# Mutating a nanobody against a Jeotgalibacillus VIT domain-containing protein

The target is a VIT domain-containing protein from Jeotgalibacillus.

Target sequence: MMNEPWFLAILDTRAYEYEHYRYSVCFINQSDEIITGIEYTAKGSIKAYNRTLSEAEERRSLGELKPQYVVEIEHIPKNGFIEDMSYTFTIRIGDRTEEITYIVPKNLSGAAYSLFDLPVVQQRGYIFPPNRPDTGVK

Starting nanobody, numbered sequentially along the chain: QLQLVESGGGLVQAGGSLRLSCTASGSTSNMGWFRQGPGKEREFVASIIVVNDKTYYVDSVKGRFTISRDNAKNTLYLQMNSLKSEDTAVYYCAARSENITPGYPHWGKGTRVTVSS

Co-folded model of the target and the binder:
């Protein structure tokens, strides 16, 4: 399902074998709008190459993201998704602000889509729809 | 064409320190250091994601090496402390431009570090 204007993606690439990492966590803007500001937090534990994240990270600013651009935020080793991860992005578009949460399940099990060529980046990976439990947004 | 120029290599005694520099000719999204020792395959040393300053290290250098970046100068640094003979290698700067492509398509020519006992 590639009709969201922006989304979290996990790139699955062997190019990171030199870094001992398998996955790249990215936020993709496939809309025609400029995102004038992005901040995010992450909650959960992952096994990073030289560290383990066990609590929510502080809010990090990623700046602006042009239409049809991507920002990479993290490298994850093979088997590094050791529990469910929650990524919450706060994005500004014009005068409005949106908050979006994405859930990346443990071991990537139950990922929304099979591994396929992602738009914009033209790389193999998974996409995740926003987690909207109570909004009723279609 | 993105170009990377390393400097700062040399001969140093075990236990000593050395600082490597790498200047990039254009914008980068990720930069890193790799090394190749005598008779060994090239290995990852450290990297940094430019947008959020997240850093990654191979275990053998954790606590001894520090990667950092000066955005104004488009320059990547590797501060190497408590050097060991095992750190002897050619050190390469590698980078990815703003286009997200897996791996590192751009490489410097390398700078030699020799650690003597």
């Amino acid at each position: 399902m590639m009709n969201e204007p922006w989304f979290l993606a996990i790139l699955d690439t062997r190019a990171y074998e030199y870094e001992h990492y398998r996955y790249s966590v990215c936020f993709i803007n496939q809309s025609d709008e400029i995102i004038t500001g992005i901040e995010y937090t992450a909650k959960g534990s992952i096994k990073a190459y030289n560290r383990t994240l066990s609590e929510a990270e502080e809010r990090r600013s990623l700046g602006e993201l042009k239409p049809q651009y991507v920002v990479e935020i993290e490298h994850i080793p093979k088997n590094g998704f050791i529990e469910d991860m929650s990524y919450t992005f706060t994005i500004r578009i014009g005068d409005r602000t949106e908050e979006i949460t994405y859930i990346v399940p443990k071991n990537l099990s139950g990922a929304a889509y099979s591994l396929f060529d992602l738009p914009v980046v033209q790389q193999r990976g998974y996409i995740f729809p926003p987690n909207r439990p109570d909004t009723g947004v279609k | 064409q993105l170009q990377l120029v390393e400097s700062g290599g040399g001969l140093v005694q075990a236990g000593g320190s050395l600082r490597l520099s790498c200047t990039a000719s254009g914008s980068t999204s990720n930069m890193g250091w790799f090394r190749q020792g005598p008779g060994k395959e090239r290995e990852f040393v450290a990297s940094i994601i430019v947008v959020n300053d997240k850093t990654y290290y191979v275990d053998s250098v954790k606590g001894r090496f520090t990667i950092s970046r000066d955005n104004a100068k488009n320059t990547l640094y590797l501060q190497m402390n408590s050097l060991k003979s095992e750190d002897t290698a050619v050190y390469y700067c590698a980078a990815r431009s703003e286009n997200i492509t897996p791996g590192y398509p751009h490489w410097g020519k390398g700078t030699r570090v020799t650690v003597s006992s």

All structures and outcomes below are computed predictions, and none has been tested experimentally.

## 1. I49H/P102Y

In the starting design, our first baseline, binder I49 rests against target I73, E74 and H75, while binder P102 touches target Q123. The double mutant ranks far lower and is dropped.

It has no reliable placement on the target, so there are no new contacts to read. Histidine may fit poorly where a branched hydrocarbon sat, but either mutation could be responsible.

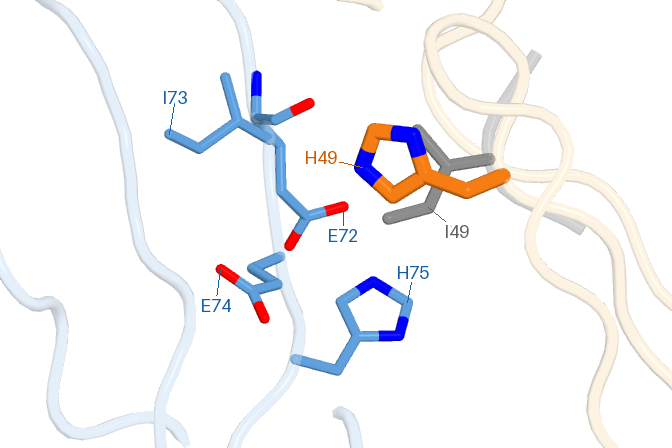
I49H beside target E72, I73, E74 and H75, with the old side chain gray, the new one orange and target residues blue. Only one of the repeated predictions is pictured each time, with dashes for its possible hydrogen bonds; some don't hold up in repeat predictions, and the text doesn't count them.

## 2. Y56N

Binder Y56 lies against target Y21 and H75 and hydrogen bonds to the H75 backbone. Predicted affinity falls with asparagine, so the baseline stays.

The mutant's binding geometry is uncertain. Asparagine can hydrogen bond too, but it is probably too short to reach the same partner, and it has no ring for packing.

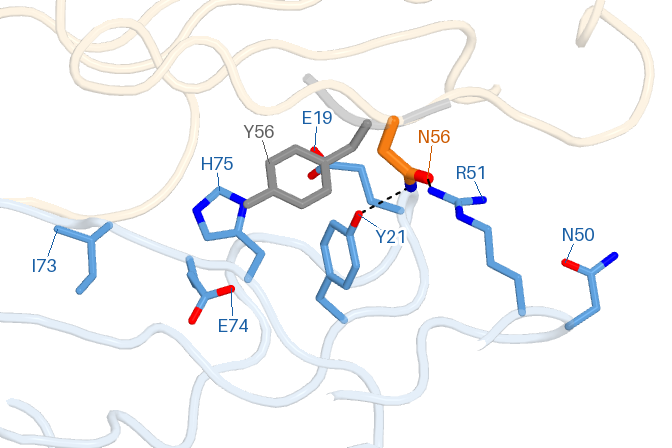
Y56N with target Y21, E74, H75 and their neighbors.

## 3. I49K/R96V

Binder I49 contacts target I73 through H75, and binder R96 makes a hydrogen bond to target Y16 and a salt bridge to target E72. This pair is predicted to be very harmful and is discarded.

No trustworthy complex emerges. Burying a lysine charge and removing a salt bridge are both plausible costs, which this mutant cannot separate.

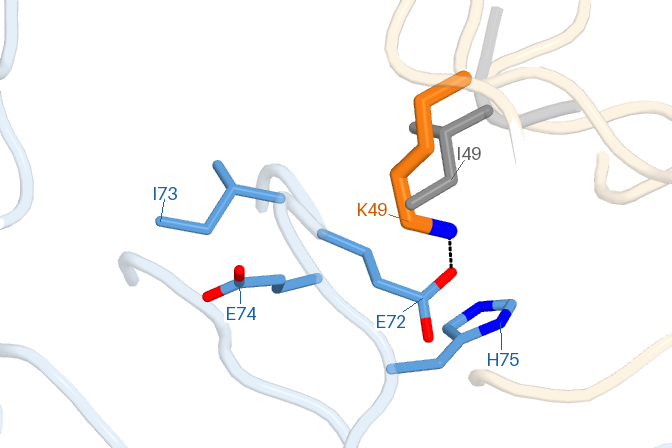
I49K next to target E72 through H75.

## 4. N52W

Binder N52 hydrogen bonds to the backbone of target I73, and its own backbone bonds to target R60. With tryptophan the design ranks about the same, and the baseline keeps N52.

W52 spreads over target Y40, R60, S61, V71 and I73 and hydrogen bonds to the E72 backbone. Binder K54 also loses its contact with the like-charged target R60. The site evidently has room for a large ring, and the new interactions may simply offset the old ones.

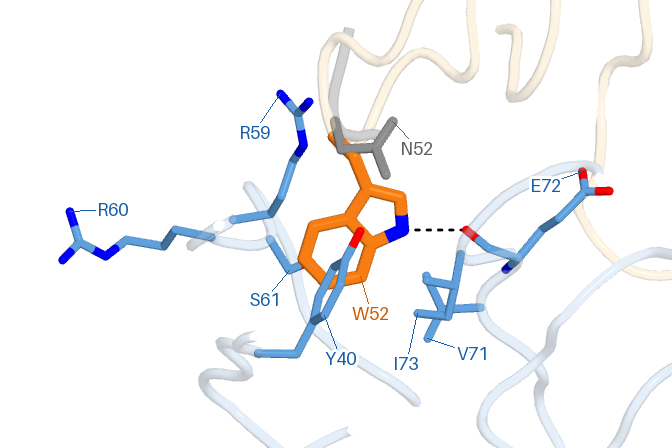
N52W among target Y40, R60, S61, V71, E72 and I73.

## 5. N30Y/S47D

Binder N30 hydrogen bonds to target H75, whereas binder S47 only grazes target E19 and H75. Predicted affinity falls sharply, and neither mutation is kept.

The nanobody can no longer be positioned with confidence. Aspartate might repel target E19, or tyrosine might crowd H75, but neither is tested alone.

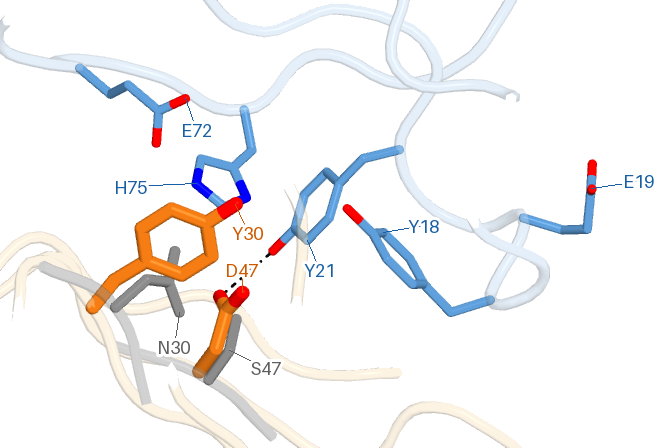
N30Y/S47D with target Y18, E19, Y21, E72 and H75.

## 6. I49K

Here lysine alone replaces binder I49, which sits against target I73, E74 and H75. The mutant ranks lower, leaving the baseline unchanged.

Again there is no dependable structure to inspect. Lysine is unfavorable even with binder R96 intact and acidic target residues nearby, which suggests that position 49 needs nonpolar packing more than a complementary charge.

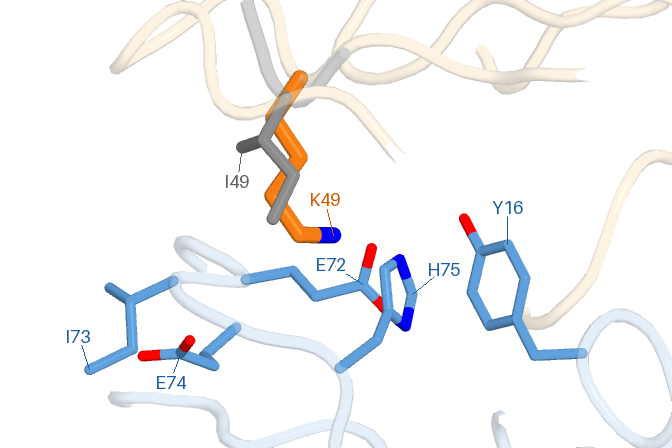
I49K with target Y16 and E72 through H75.

## 7. N52F

Phenylalanine replaces binder N52, the hydrogen bond partner of target R60 and the I73 backbone. The mutation is predicted to be harmful and is not carried forward.

F52 touches target Y40, V71 and I73 but makes no hydrogen bond. Asparagine and tryptophan can each donate one to the target backbone, so the missing side-chain donor is a likely reason why this ring fares worse than tryptophan.

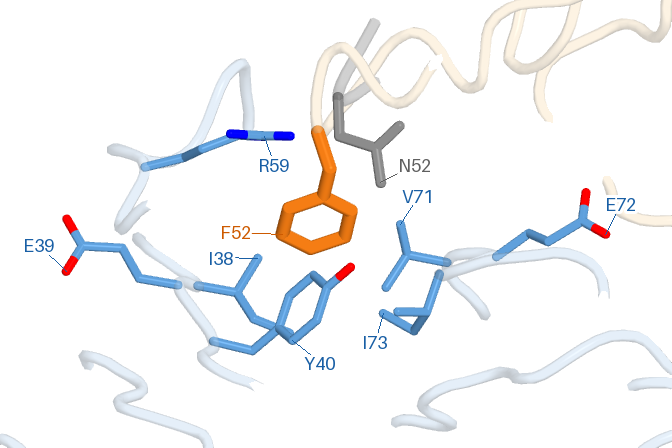
N52F near target Y40, V71, E72 and I73.

## 8. I49N

Asparagine now takes the place of binder I49 against target I73, E74 and H75. The design ranks far lower, so isoleucine stays.

The complex is too uncertain to assign contacts. Asparagine is close to isoleucine in size but polar, which supports the idea that this spot needs a hydrophobic side chain. The lysine and histidine mutants fit that reading.

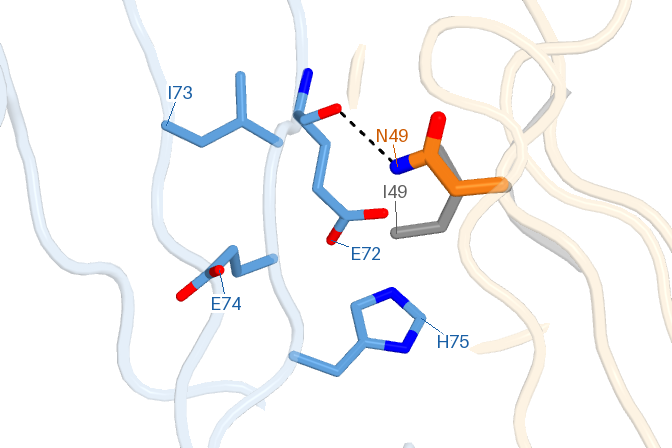
I49N alongside target E72, I73, E74 and H75.

## 9. N52Y/Y56S

Binder N52 bonds to target R60 and the I73 backbone, while binder Y56 contacts target Y21 and H75, including the H75 backbone. Changing both makes predicted affinity fall steeply, and the baseline stands.

No convincing binding mode is found. Given Y56N, losing the ring at 56 is a reasonable suspect, although N52Y may contribute.

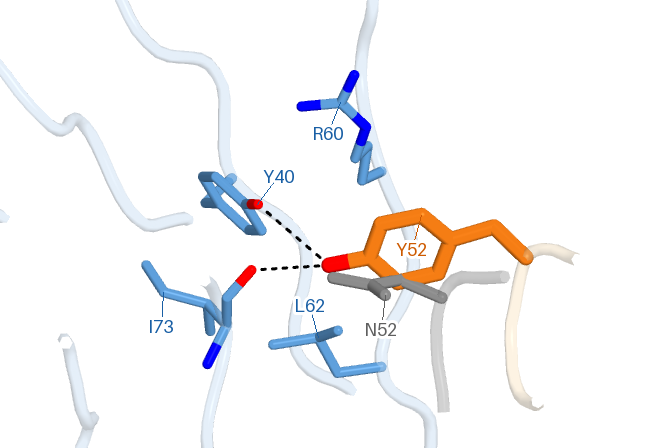
N52Y with target Y40, R60, L62 and I73.

## 10. G103P

Binder G103, in the CDR3 loop, makes only glancing contact with target A15 and Y16. The proline mutant ranks far higher and becomes the baseline.

P103 sits against target Y16. Binder I100 gains contact with target L11 and C26, and binder F44 with target H20. Meanwhile binder R96 loses its bonds to target Y16 and E72, and binder Y56 leaves target Y21, so those contacts appear dispensable. Proline probably stiffens a flexible loop while offering a nonpolar surface to the Y16 ring.

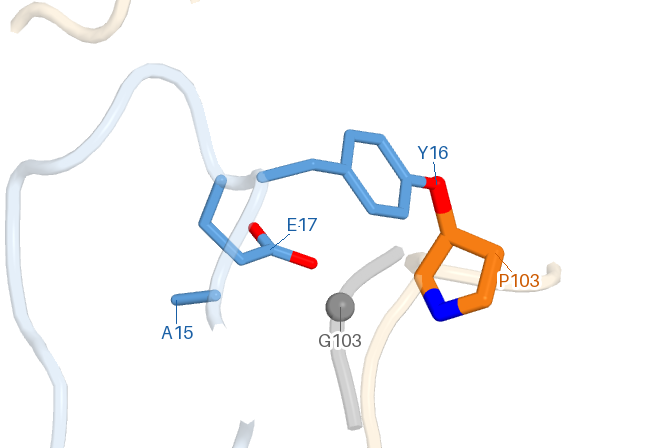
G103P beside target A15, Y16 and E17.

## 11. I100L

In the G103P baseline, binder I100 touches target L11, C26, V70, E72 and V121. Predicted affinity rises with leucine, and I100L joins the baseline.

L100 retains the packing against target V70 and E72, and its backbone hydrogen bonds to target Q123. Binder N99 now meets target Y69 and the V70 backbone, and binder S29 bonds to target E72, while binder T101 loses target Q123. Leucine branches farther from the backbone than isoleucine, which may let the loop settle more comfortably along the target strand.

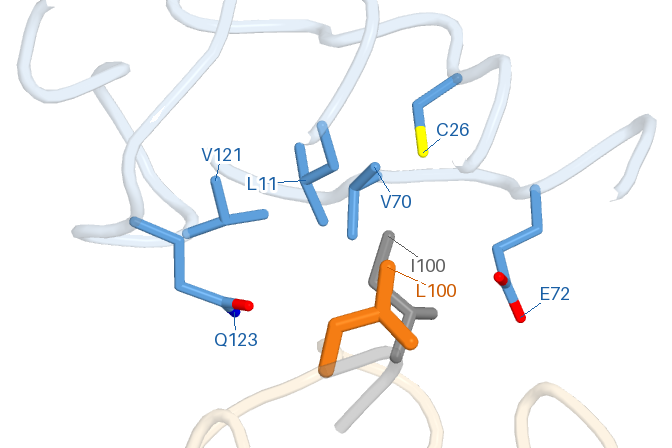
I100L among target L11, C26, V70, E72, V121 and Q123.

## 12. P103L

Binder P103 now contacts target Y16 and Q123. Leucine here is predicted to be strongly harmful, so proline is retained.

L103 keeps Q123 but loses Y16. Binder E98 and N99 stop packing against target Y69, and binder T101 leaves target V121. New contacts from binder F34 and P105 to target Y18, and from binder W107 to target E17, do not compensate. With glycine and leucine both well behind, proline's backbone constraint and fit against Y16 likely matter more than hydrophobicity alone.

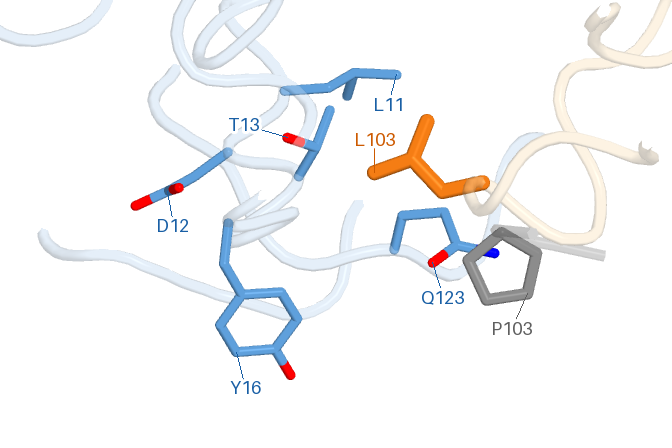
P103L with target L11, D12, T13, Y16 and Q123.

## 13. V51A/K54R

Binder V51 leans on target L62 and V71. Binder K54 lies against target E74 and forms salt bridges with it and target E55. The double mutant ranks higher, and both mutations enter the baseline.

A51 makes little contact with the target. R54 keeps the E74 interactions and adds a hydrogen bond to the target I73 backbone, though it loses E55 and approaches positively charged target R60. Binder Y56 gains a hydrogen bond to target E74, and binder P105 meets target Y18. Arginine's ability to engage a carboxylate and a backbone carbonyl together could explain the gain, but so could the room freed by alanine, and neither is isolated.

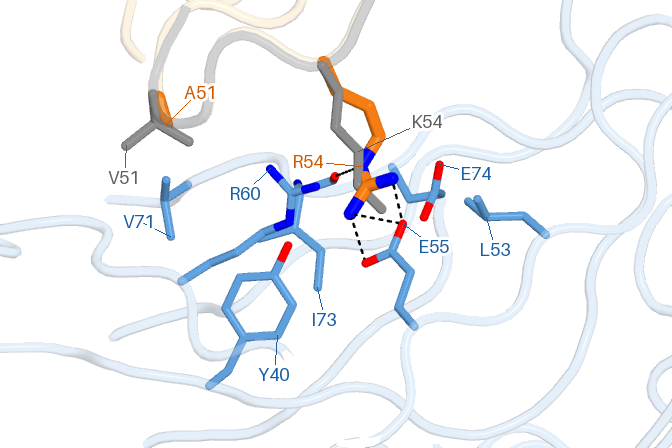
V51A/K54R with target E55, R60, V71, I73 and E74.

## 14. Y56R

In this baseline, binder Y56 rests on target A48 and H75 and hydrogen bonds to target E74 and the H75 backbone. With arginine, predicted affinity falls a long way, and the mutation is rejected.

R56 instead touches target L53 and forms salt bridges with target E55 and E74. Binder R54 loses its I73 backbone bond and its packing against E74, and binder I49 shifts from target E72 to I73. The arginines may compete for the same acidic patch, and the new salt bridges seem a poor substitute for tyrosine's fit at H75.

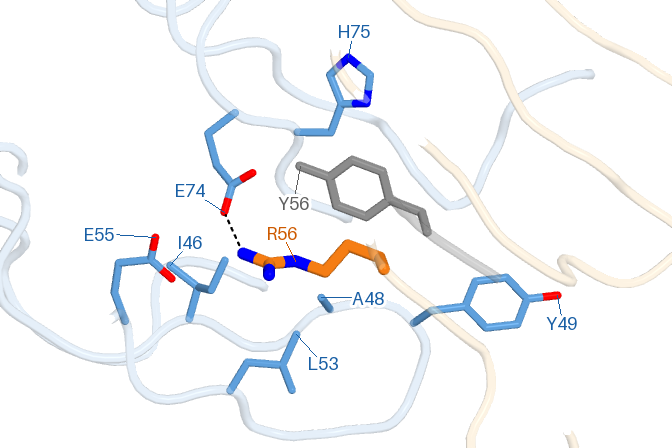
Y56R among target A48, L53, E55, E74 and H75.

## 15. Y56F

This mutation removes only the hydroxyl of binder Y56, the residue that contacts target A48 and H75 and bonds to E74 and the H75 backbone. The mutant ranks far lower, and tyrosine stays.

F56 still lies against target E74 and H75, but the hydrogen bonds and the A48 contact are gone. Binder R54 and E98 lose their bonds to target I73 and Y69, respectively, and binder I49 again moves from target E72 to I73. The hydroxyl probably anchors the ring and helps keep its neighbors aligned.

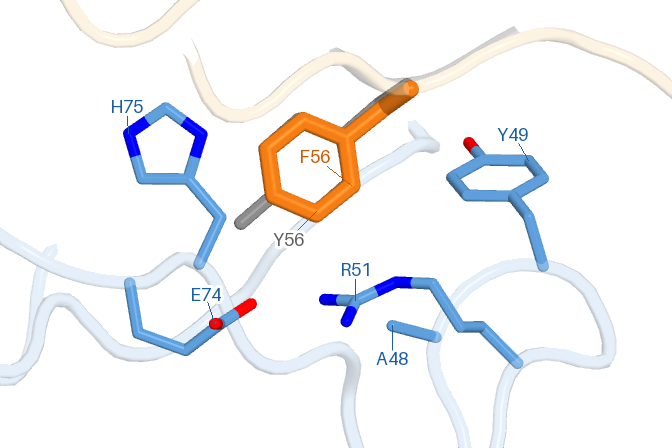
Y56F beside target A48, Y49, R51, E74 and H75.

## What this target wants from a binder

The best design carries V51A/K54R/I100L/G103P. It ranks far higher than the start, and its interface is confidently predicted.

Final sequence: QLQLVESGGGLVQAGGSLRLSCTASGSTSNMGWFRQGPGKEREFVASIIVANDRTYYVDSVKGRFTISRDNAKNTLYLQMNSLKSEDTAVYYCAARSENLTPPYPHWGKGTRVTVSS

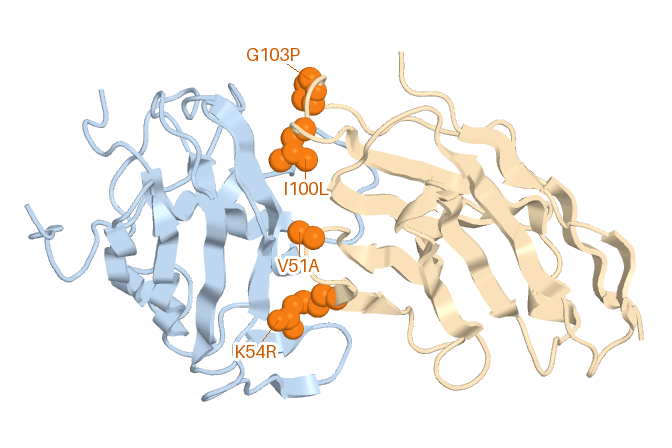
The final complex, with the target pale blue, the binder pale orange and side chains that differ from the start as orange spheres.

The predictions favor a binder that follows the target strand from Q68 to H75, combining close packing with hydrogen bonds to its backbone. On the binder, that means hydrophobic isoleucine at 49, a hydrogen bond donor at 52 (asparagine, with tryptophan predicted to be harmless) and tyrosine, hydroxyl included, at 56. Arginine at 54, facing target I73 and E74, is favored in combination with alanine at 51.

In CDR3, the predictions favor proline at 103 against target Y16, and leucine at 100 against target V70 and E72, with binder E98 and N99 beside target Y69.

They disfavor polar or charged residues at binder position 49, phenylalanine at 52, glycine or leucine at 103, the N30Y/S47D pair and every replacement tried at 56, even one that adds salt bridges.